The target was a permease prefix domain 1-containing protein from Bacillaceae: MNHLRKHVDELFKEIPDSGKKATIMQEVMQNLEEKVLDLMEQGKAEDDAINKAIVEFGDIEDLKKSLM

The starting binder was a nanobody: QVQLVESGGGLVQPGGSLRLSCAASGSTSSNNIMGWYRQAPGKQRELVAHINRNGYTDYADSVKGRFTISRDNAKNTVYLQMNSLKPEDTAVYYCNEVRRRLDFDTGRPYTVYESWGQGTQVTVSS

Modelled complex:
């Protein structure tokens, strides 16, 4: 799960710090963790579940335009 | 509307290689997840590989180590390099594009658009 936290930090690294950024990051982190756990319950190894969750999440380019 | 055009399929001997390309045209945008699915006769369509804009990849277990997905964001094109092909890889290969947006209240991505190519046949036979 540390890999997920590093990924979320990387996704948001260019966005200026704010309470809104922190709230969105927390929600994103929670939902990625839930997705990983769901995939693992379906039989995927943890690393594979993390990779799949990250790929399927996509990017946040539209959010960057909104917050910057 | 996005139009996806696949190319690169064909007939190849076991152990051979093929490279599939899929170019997006029309009103495409840069915020997408692109990938390849395949369907053999009588079977369900299955994910082969997909890649997001940041370059993160996910592969089916059956192709790991043999197939490599990559993308050129400037050309809106995704590639699938298929090495060490086996008869079991015989299928119609479909390009897929999914566009997602983040719901700021829930932190969940949701799909706003999905498109499929018409498919390209890959046949691995002696």
């Amino acid at each position: 799960m540390n890999h997920l936290r590093k990924h979320v930090d990387e996704l948001f690294k260019e966005i200026p710090d704010s309470g809104k950024k922190a709230t969105i990051m927390q929600e994103v982190m929670q939902n990625l963790e839930e997705k990983v756990l769901d995939l693992m319950e379906q039989g995927k190894a943890e690393d594979d579940a993390i990779n799949k969750a990250i790929v399927e999440f996509g990017d946040i380019e539209d959010l960057k335009k909104s917050l910057m | 509307q996005v139009q996806l055009v696949e190319s690169g399929g064909g007939l190849v001997q076991p152990g051979g290689s093929l490279r599939l390309s899929c170019a997006a045209s029309g009103s495409t945008s840069s915020n997408n997840i692109m990938g390849w699915y395949r369907q053999a006769p009588g079977k369900q369509r299955e994910l082969v590989a997909h890649i997001n804009r940041n370059g993160y990849t996910d592969y089916a277990d059956s192709v790991k180590g043999r197939f490599t997905i990559s993308r050129d964001n400037a050309k809106n094109t995704v590639y699938l390099q298929m090495n060490s092909l086996k008869p079991e890889d015989t299928a119609v290969y479909y390009c897929n594009e999914v566009r997602r947006r983040l719901d700021f209240d829930t932190g969940r991505p949701y799909t706003v658009y999905e498109s499929w190519g018409q498919g390209t046949q890959v046949t691995v036979s002696s």

The site was largely helical, with nonpolar target residues (Ile24, Val28, Val55, Phe57, Leu63) and acidic ones (Glu34, Asp59, Asp62) along and around a short loop at positions 58 to 60. Numbering is sequential along each chain, not an antibody scheme. Every structure and binding effect described here was computed rather than measured.

The first mutant combined Arg53→Ala in the binder's CDR2 with Arg100→Leu and Gly107→Asn in CDR3. Arg53 had formed a salt bridge with target Asp59, Arg100 had hydrogen-bonded to the target's Glu56 backbone, and Gly107 had made little contact. Owing to these changes, the predicted complex weakened greatly. No reliable pose emerged, perhaps because two polar anchors went at once.

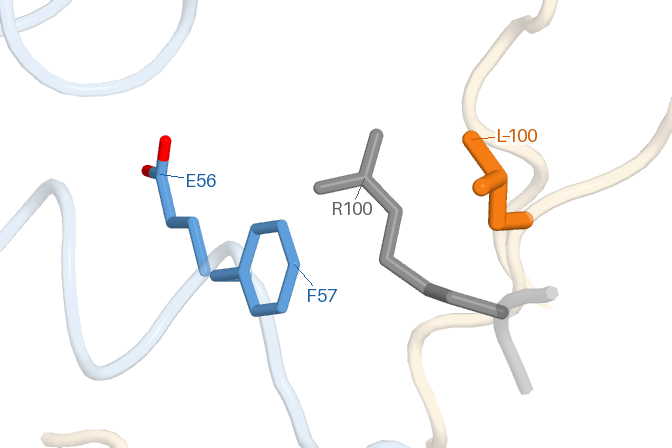
Arg100→Leu overlaid on the earlier pose near target Glu56 and Phe57, with the old side chain gray, the new orange and target residues blue. In every panel, a dashed line is a polar contact in that particular model; the text goes by what most predictions agree on, which may be fewer bonds.

Next came Asn31→Thr in CDR1 and Pro109→Arg in CDR3, whose old residues rested on target Asp59 and Phe57, respectively. It was this pair whose consequences were computed: binding improved. Thr31 hydrogen-bonded to Asp59, while Arg109 kept the Phe57 contact, bonded to the Phe57 and Asp59 backbone and formed a salt bridge with target Asp62. Both plausibly suited the acidic loop, and the mutant became the running best.

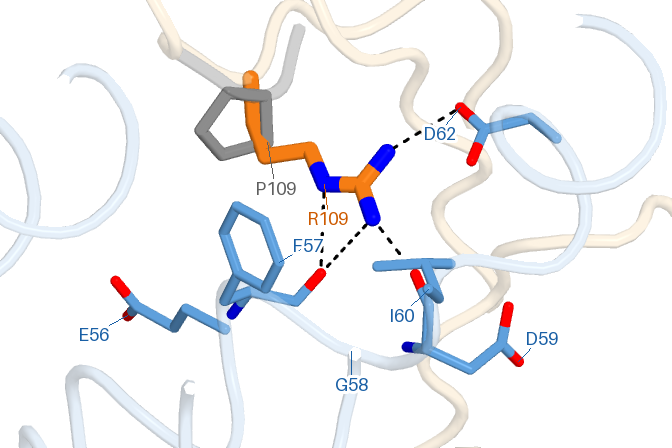
Pro109→Arg with target Phe57, Asp59 and Asp62.

Arg100→Leu was then tried alone, at the residue bonded to the target's Glu56 backbone. Should this change be made, the prediction ran, recognition would deteriorate sharply. No dependable pose was found, suggesting that this version of the binder relied on a hydrogen bond leucine cannot donate.

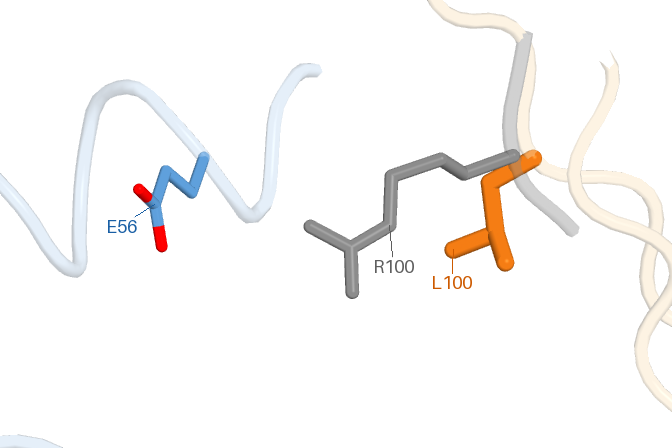
Arg100→Leu overlaid on the earlier pose near target Glu56.

Tyr56→Phe altered a CDR2 ring lying on target His7 and Ile54, and Gly107→Leu a residue that only grazed target Glu27, Val28, Asn31 and Phe57. Owing to the two changes, the modelled complex strengthened. Phe56 kept its partners, and Leu107 packed against target Ile24, Glu27 and Val28 while its backbone bonded to target Asn31. The added burial probably outweighed lost hydrogen bonds from binder Thr31 and Thr57. Both changes were carried forward.

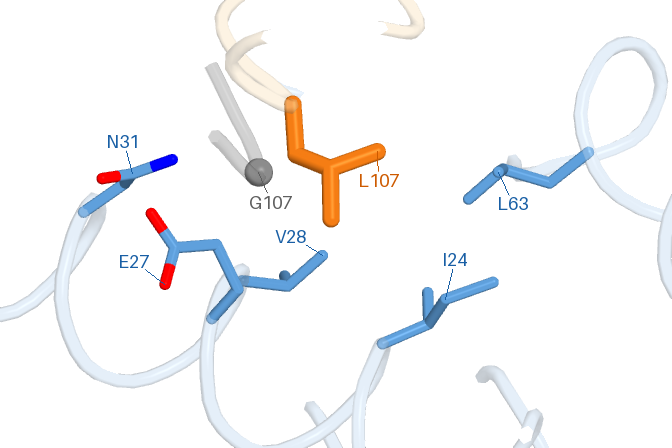
Gly107→Leu with target Ile24, Glu27, Val28 and Asn31.

In CDR3, Arg101→Lys and Leu102→Phe replaced residues that brushed target Asp62 and leaned on target Leu63, respectively. Predicted binding held about level, and neither change was kept. Phe102 reached Ile24 and Val28 as well as Leu63 and made a backbone bond to Asp62. However, binder Leu107 lost Ile24 and Val28, so one contact may simply have replaced another.

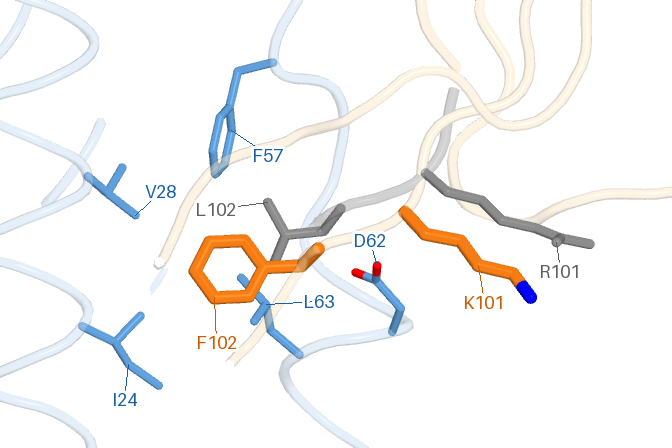
Leu102→Phe and Arg101→Lys with target Ile24, Val28, Asp62 and Leu63.

Another mutant joined Arg100→Leu, Leu102→Phe and Tyr110→Arg. The old residues had, in turn, bonded to the target's Glu56 backbone, touched target Leu63 and lacked a steady partner. With these changes, recognition was expected to improve, giving a new running best. Phe102 again covered the nonpolar patch, Leu100 and Arg110 made little contact, and binder Thr31 regained its bond to target Asp59. Better anchoring elsewhere may have made Arg100 dispensable, though no single change could be credited.

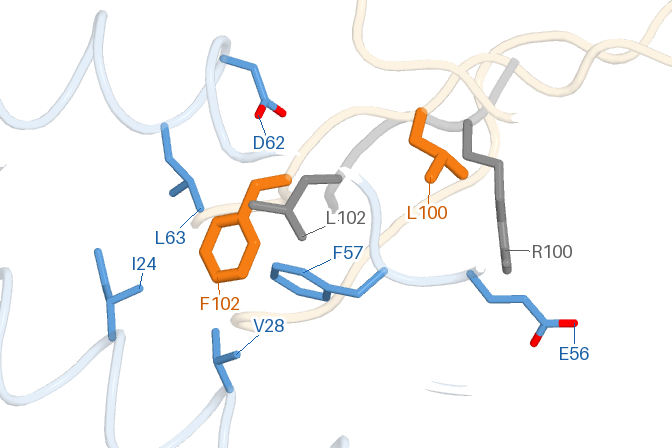
Leu102→Phe and Arg100→Leu with target Ile24, Val28, Glu56 and Leu63.

Leu107→Ser and Arg108→Asn followed. Leu107 had lain against target Glu27, while Arg108 had bonded to target Asn31 and paired with target Glu34. Owing to these changes, the computed complex became much weaker and had no trustworthy pose. The short, neutral replacements probably gave up both packing and charge pairing.

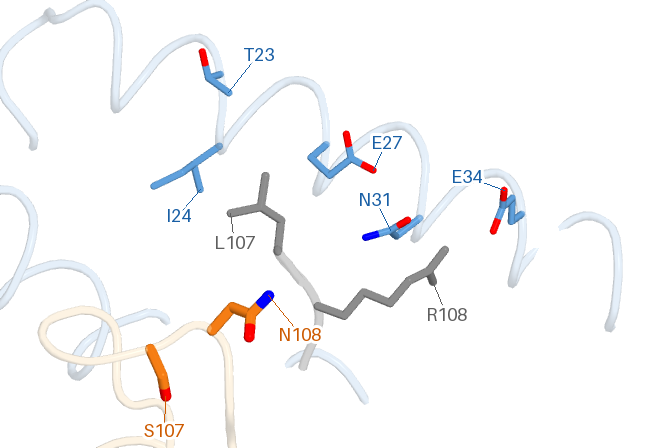
Leu107→Ser and Arg108→Asn overlaid on the earlier pose near target Glu27, Asn31 and Glu34.

Arg101→Ser and Leu107→Ile changed the residues skimming target Asp62 and packing on target Glu27. Here predicted binding stayed much the same, and the running best stood. Ile107 reproduced leucine's contacts, although binder Phe102 slipped off target Ile24. Position 107 apparently accepted either aliphatic shape, and position 101 needed no charge.

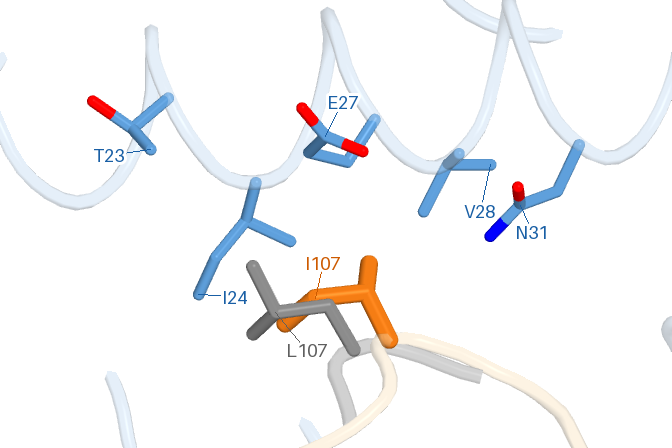
Leu107→Ile with target Ile24, Glu27 and Asn31.

Phe104→Ser and Arg109→Lys involved a CDR3 ring on target Ile24, Leu63 and Ser66, and the arginine bound to target Phe57, Asp59 and Asp62. Should both be made, the model indicated, recognition would decline steeply. Ser104 only brushed Ser66, and Lys109 found no stable partner, though binder Arg110 took up Phe57. Serine presumably lacked the bulk, and lysine the multiple bonding arms of a guanidinium group.

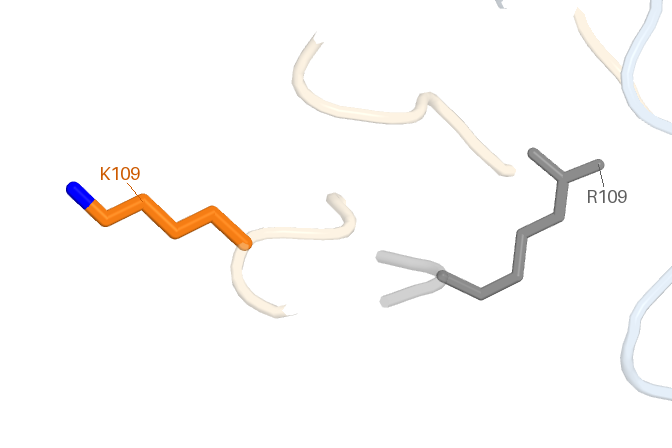
Arg109→Lys, with the old binder overlaid on the new pose and no target residue near enough to draw.

Ile33→Leu, at a CDR1 residue resting on target Val55 and Glu56, was paired with Arg109→Phe beside the acidic loop. Owing to this pair, the predicted complex weakened markedly. The pose was uncertain. Phenylalanine cannot supply arginine's hydrogen bonds or charge, a likely cause, although Leu33 may also have fitted poorly.

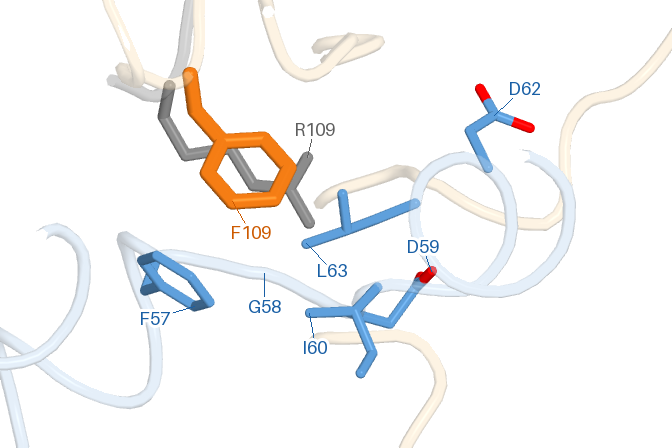
Arg109→Phe with target Phe57, Asp59 and Asp62.

Arg53→Lys changed a partner of target Asp59, and Phe102→Asp the ring on target Ile24, Val28 and Leu63. Computed binding worsened severely. Lys53 lost the salt bridge, Asp102 made scant contact, and binder Phe104 left Ile24 and Leu63. A carboxylate between nonpolar and acidic residues was probably costly, and a new salt bridge from binder Asp105 to target Lys20 did not compensate.

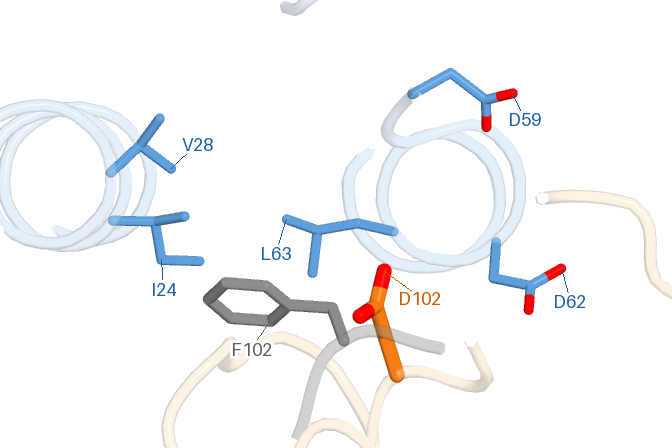
Phe102→Asp with target Ile24, Val28, Asp62 and Leu63.

Arg101→Ile, made alone, replaced a residue that scarcely met target Asp62. With this change, recognition was predicted to improve, and the mutant became the running best. Ile101 was just as peripheral, so the contacts did not explain the gain.

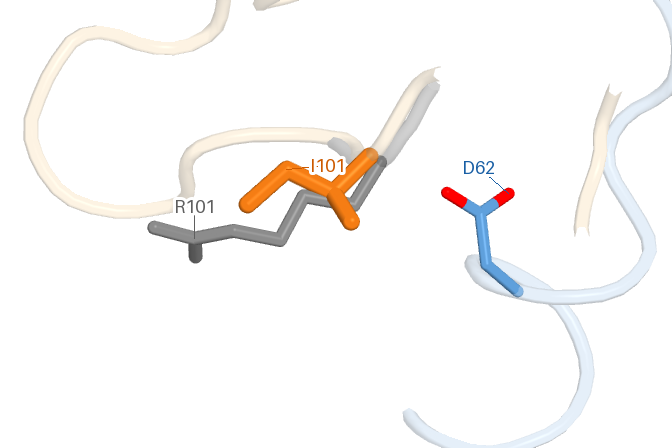
Arg101→Ile with target Asp62.

Phe56→Glu and Phe104→Tyr altered two rings, one on target His7 and Ile54, the other on target Ile24, Leu63 and Ser66. Owing to these changes, the modelled complex weakened drastically, leaving no credible pose. Both added polarity against partly nonpolar surfaces, and either could have been responsible.

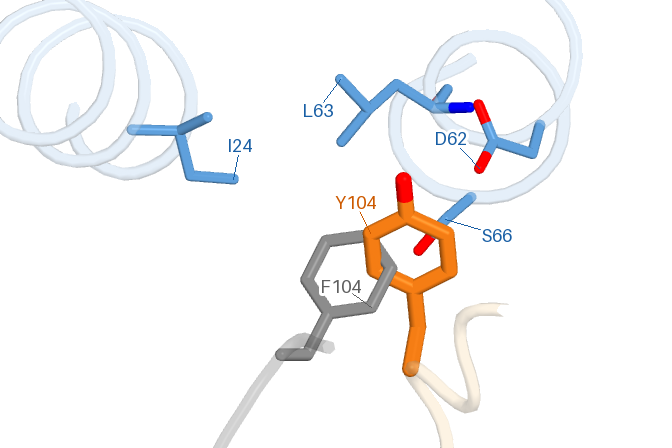
Phe104→Tyr overlaid on the earlier pose near target Ile24, Leu63 and Ser66.

Phe56→Tyr came with Asp58→Tyr, at a CDR2 residue that touched target Val55 and formed a salt bridge with target Lys52. Predicted binding held roughly steady, and neither was adopted. Tyr56 kept target His7 and Ile54, while Tyr58 lay across target Asp48, Asn51 and Lys52 and bonded to target Lys44, perhaps offsetting the lost charge pair.

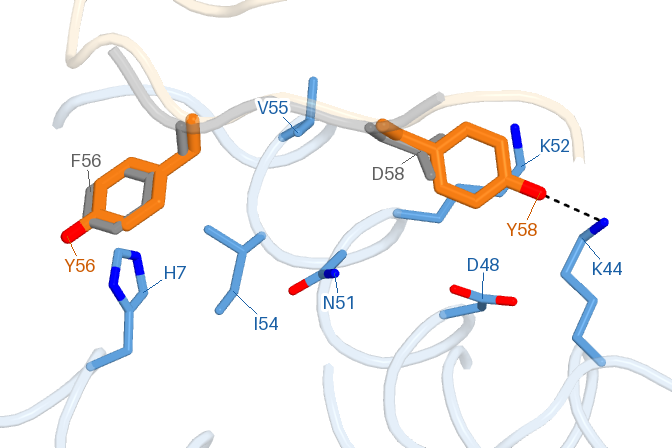
Asp58→Tyr and Phe56→Tyr with target His7, Lys44, Lys52 and Ile54.

Ile33→Ala and Asp58→Thr replaced two residues flanking target Val55, the latter also paired with target Lys52. Should these changes be made, recognition was expected to deteriorate greatly. No convincing pose resulted. Alanine probably left a gap over Val55, and threonine offered neither aspartate's charge nor tyrosine's reach.

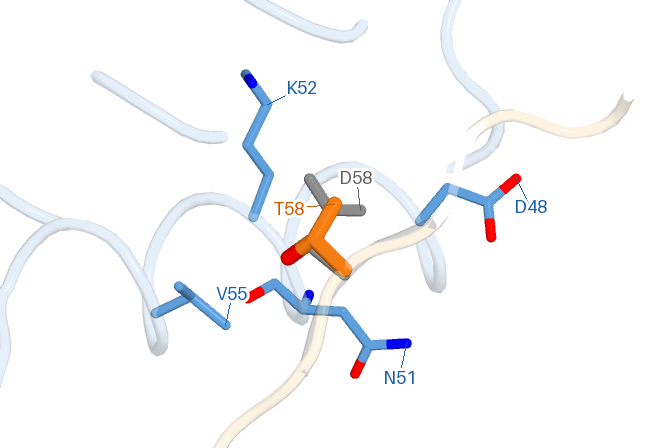
Asp58→Thr overlaid on the earlier pose near target Lys52 and Val55.

Thr31→Tyr enlarged the residue hydrogen-bonded to target Asp59. Owing to this change alone, the computed complex weakened substantially. Tyr31 bonded instead to the backbone of target Val55 and Gly58, while binder His50, Asn52 and Arg53 lost packing contacts. The ring seemingly displaced its neighbors.

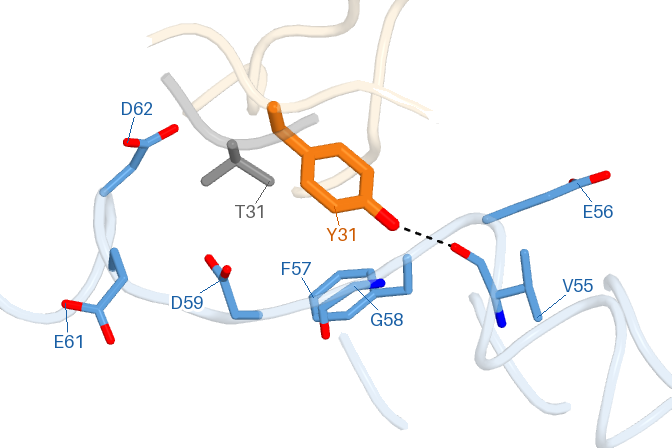
Thr31→Tyr with target Val55, Gly58 and Asp59.

Leu100→Ile changed a residue in faint contact with target Glu56, Phe57 and Asp62. Predicted binding was essentially unaltered, and leucine stayed. Ile100 also lay at the margin, where branching probably mattered little.

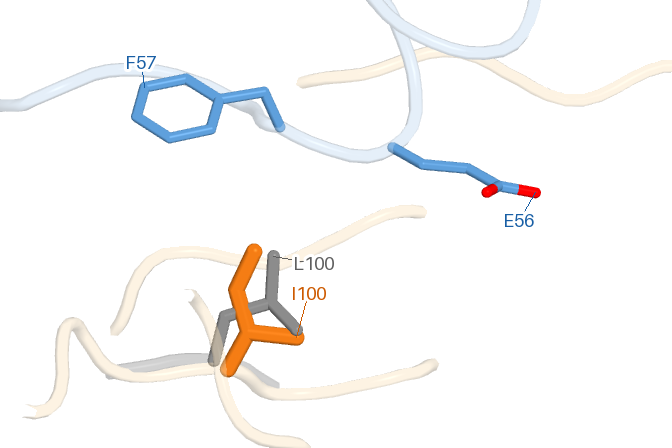
Leu100→Ile with target Glu56 and Phe57.

The overall best carried Asn31→Thr, Tyr56→Phe, Arg100→Leu, Arg101→Ile, Leu102→Phe, Gly107→Leu, Pro109→Arg and Tyr110→Arg. It had a confidently modelled interface and was predicted to bind far better than the start: QVQLVESGGGLVQPGGSLRLSCAASGSTSSTNIMGWYRQAPGKQRELVAHINRNGFTDYADSVKGRFTISRDNAKNTVYLQMNSLKPEDTAVYYCNEVRLIFDFDTLRRRTVYESWGQGTQVTVSS

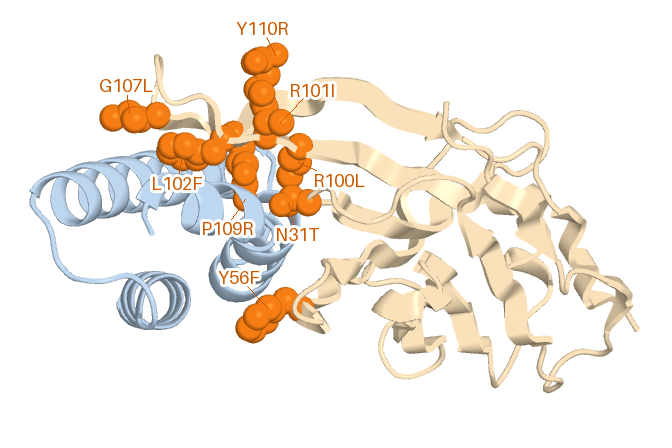
The final complex, with the target pale blue, the binder pale orange and changed side chains as orange spheres.

The predictions favored nonpolar cover bordered by well-placed polar groups. In the binder, that meant phenylalanines at 102 and 104 over the target's Ile24, Val28 and Leu63 patch, leucine or isoleucine at 107, Ile33 on target Val55, and an aromatic ring at 56 against target His7 and Ile54. Binder arginines at 53, 108 and 109 met target Asp59, Glu34 and Asp62, respectively, with a compact Thr31 also engaging Asp59. Binder position 58 accepted aspartate or tyrosine beside target Lys52, and the marginal position 101 did best with isoleucine.

The predictions disfavored bulk at binder position 31 and removal of Arg100 before other anchors were in place. On the evidence of combined changes only, they also disfavored shrinking the packing residues or making them polar, and replacing the three arginines, even with lysine at 53 or 109.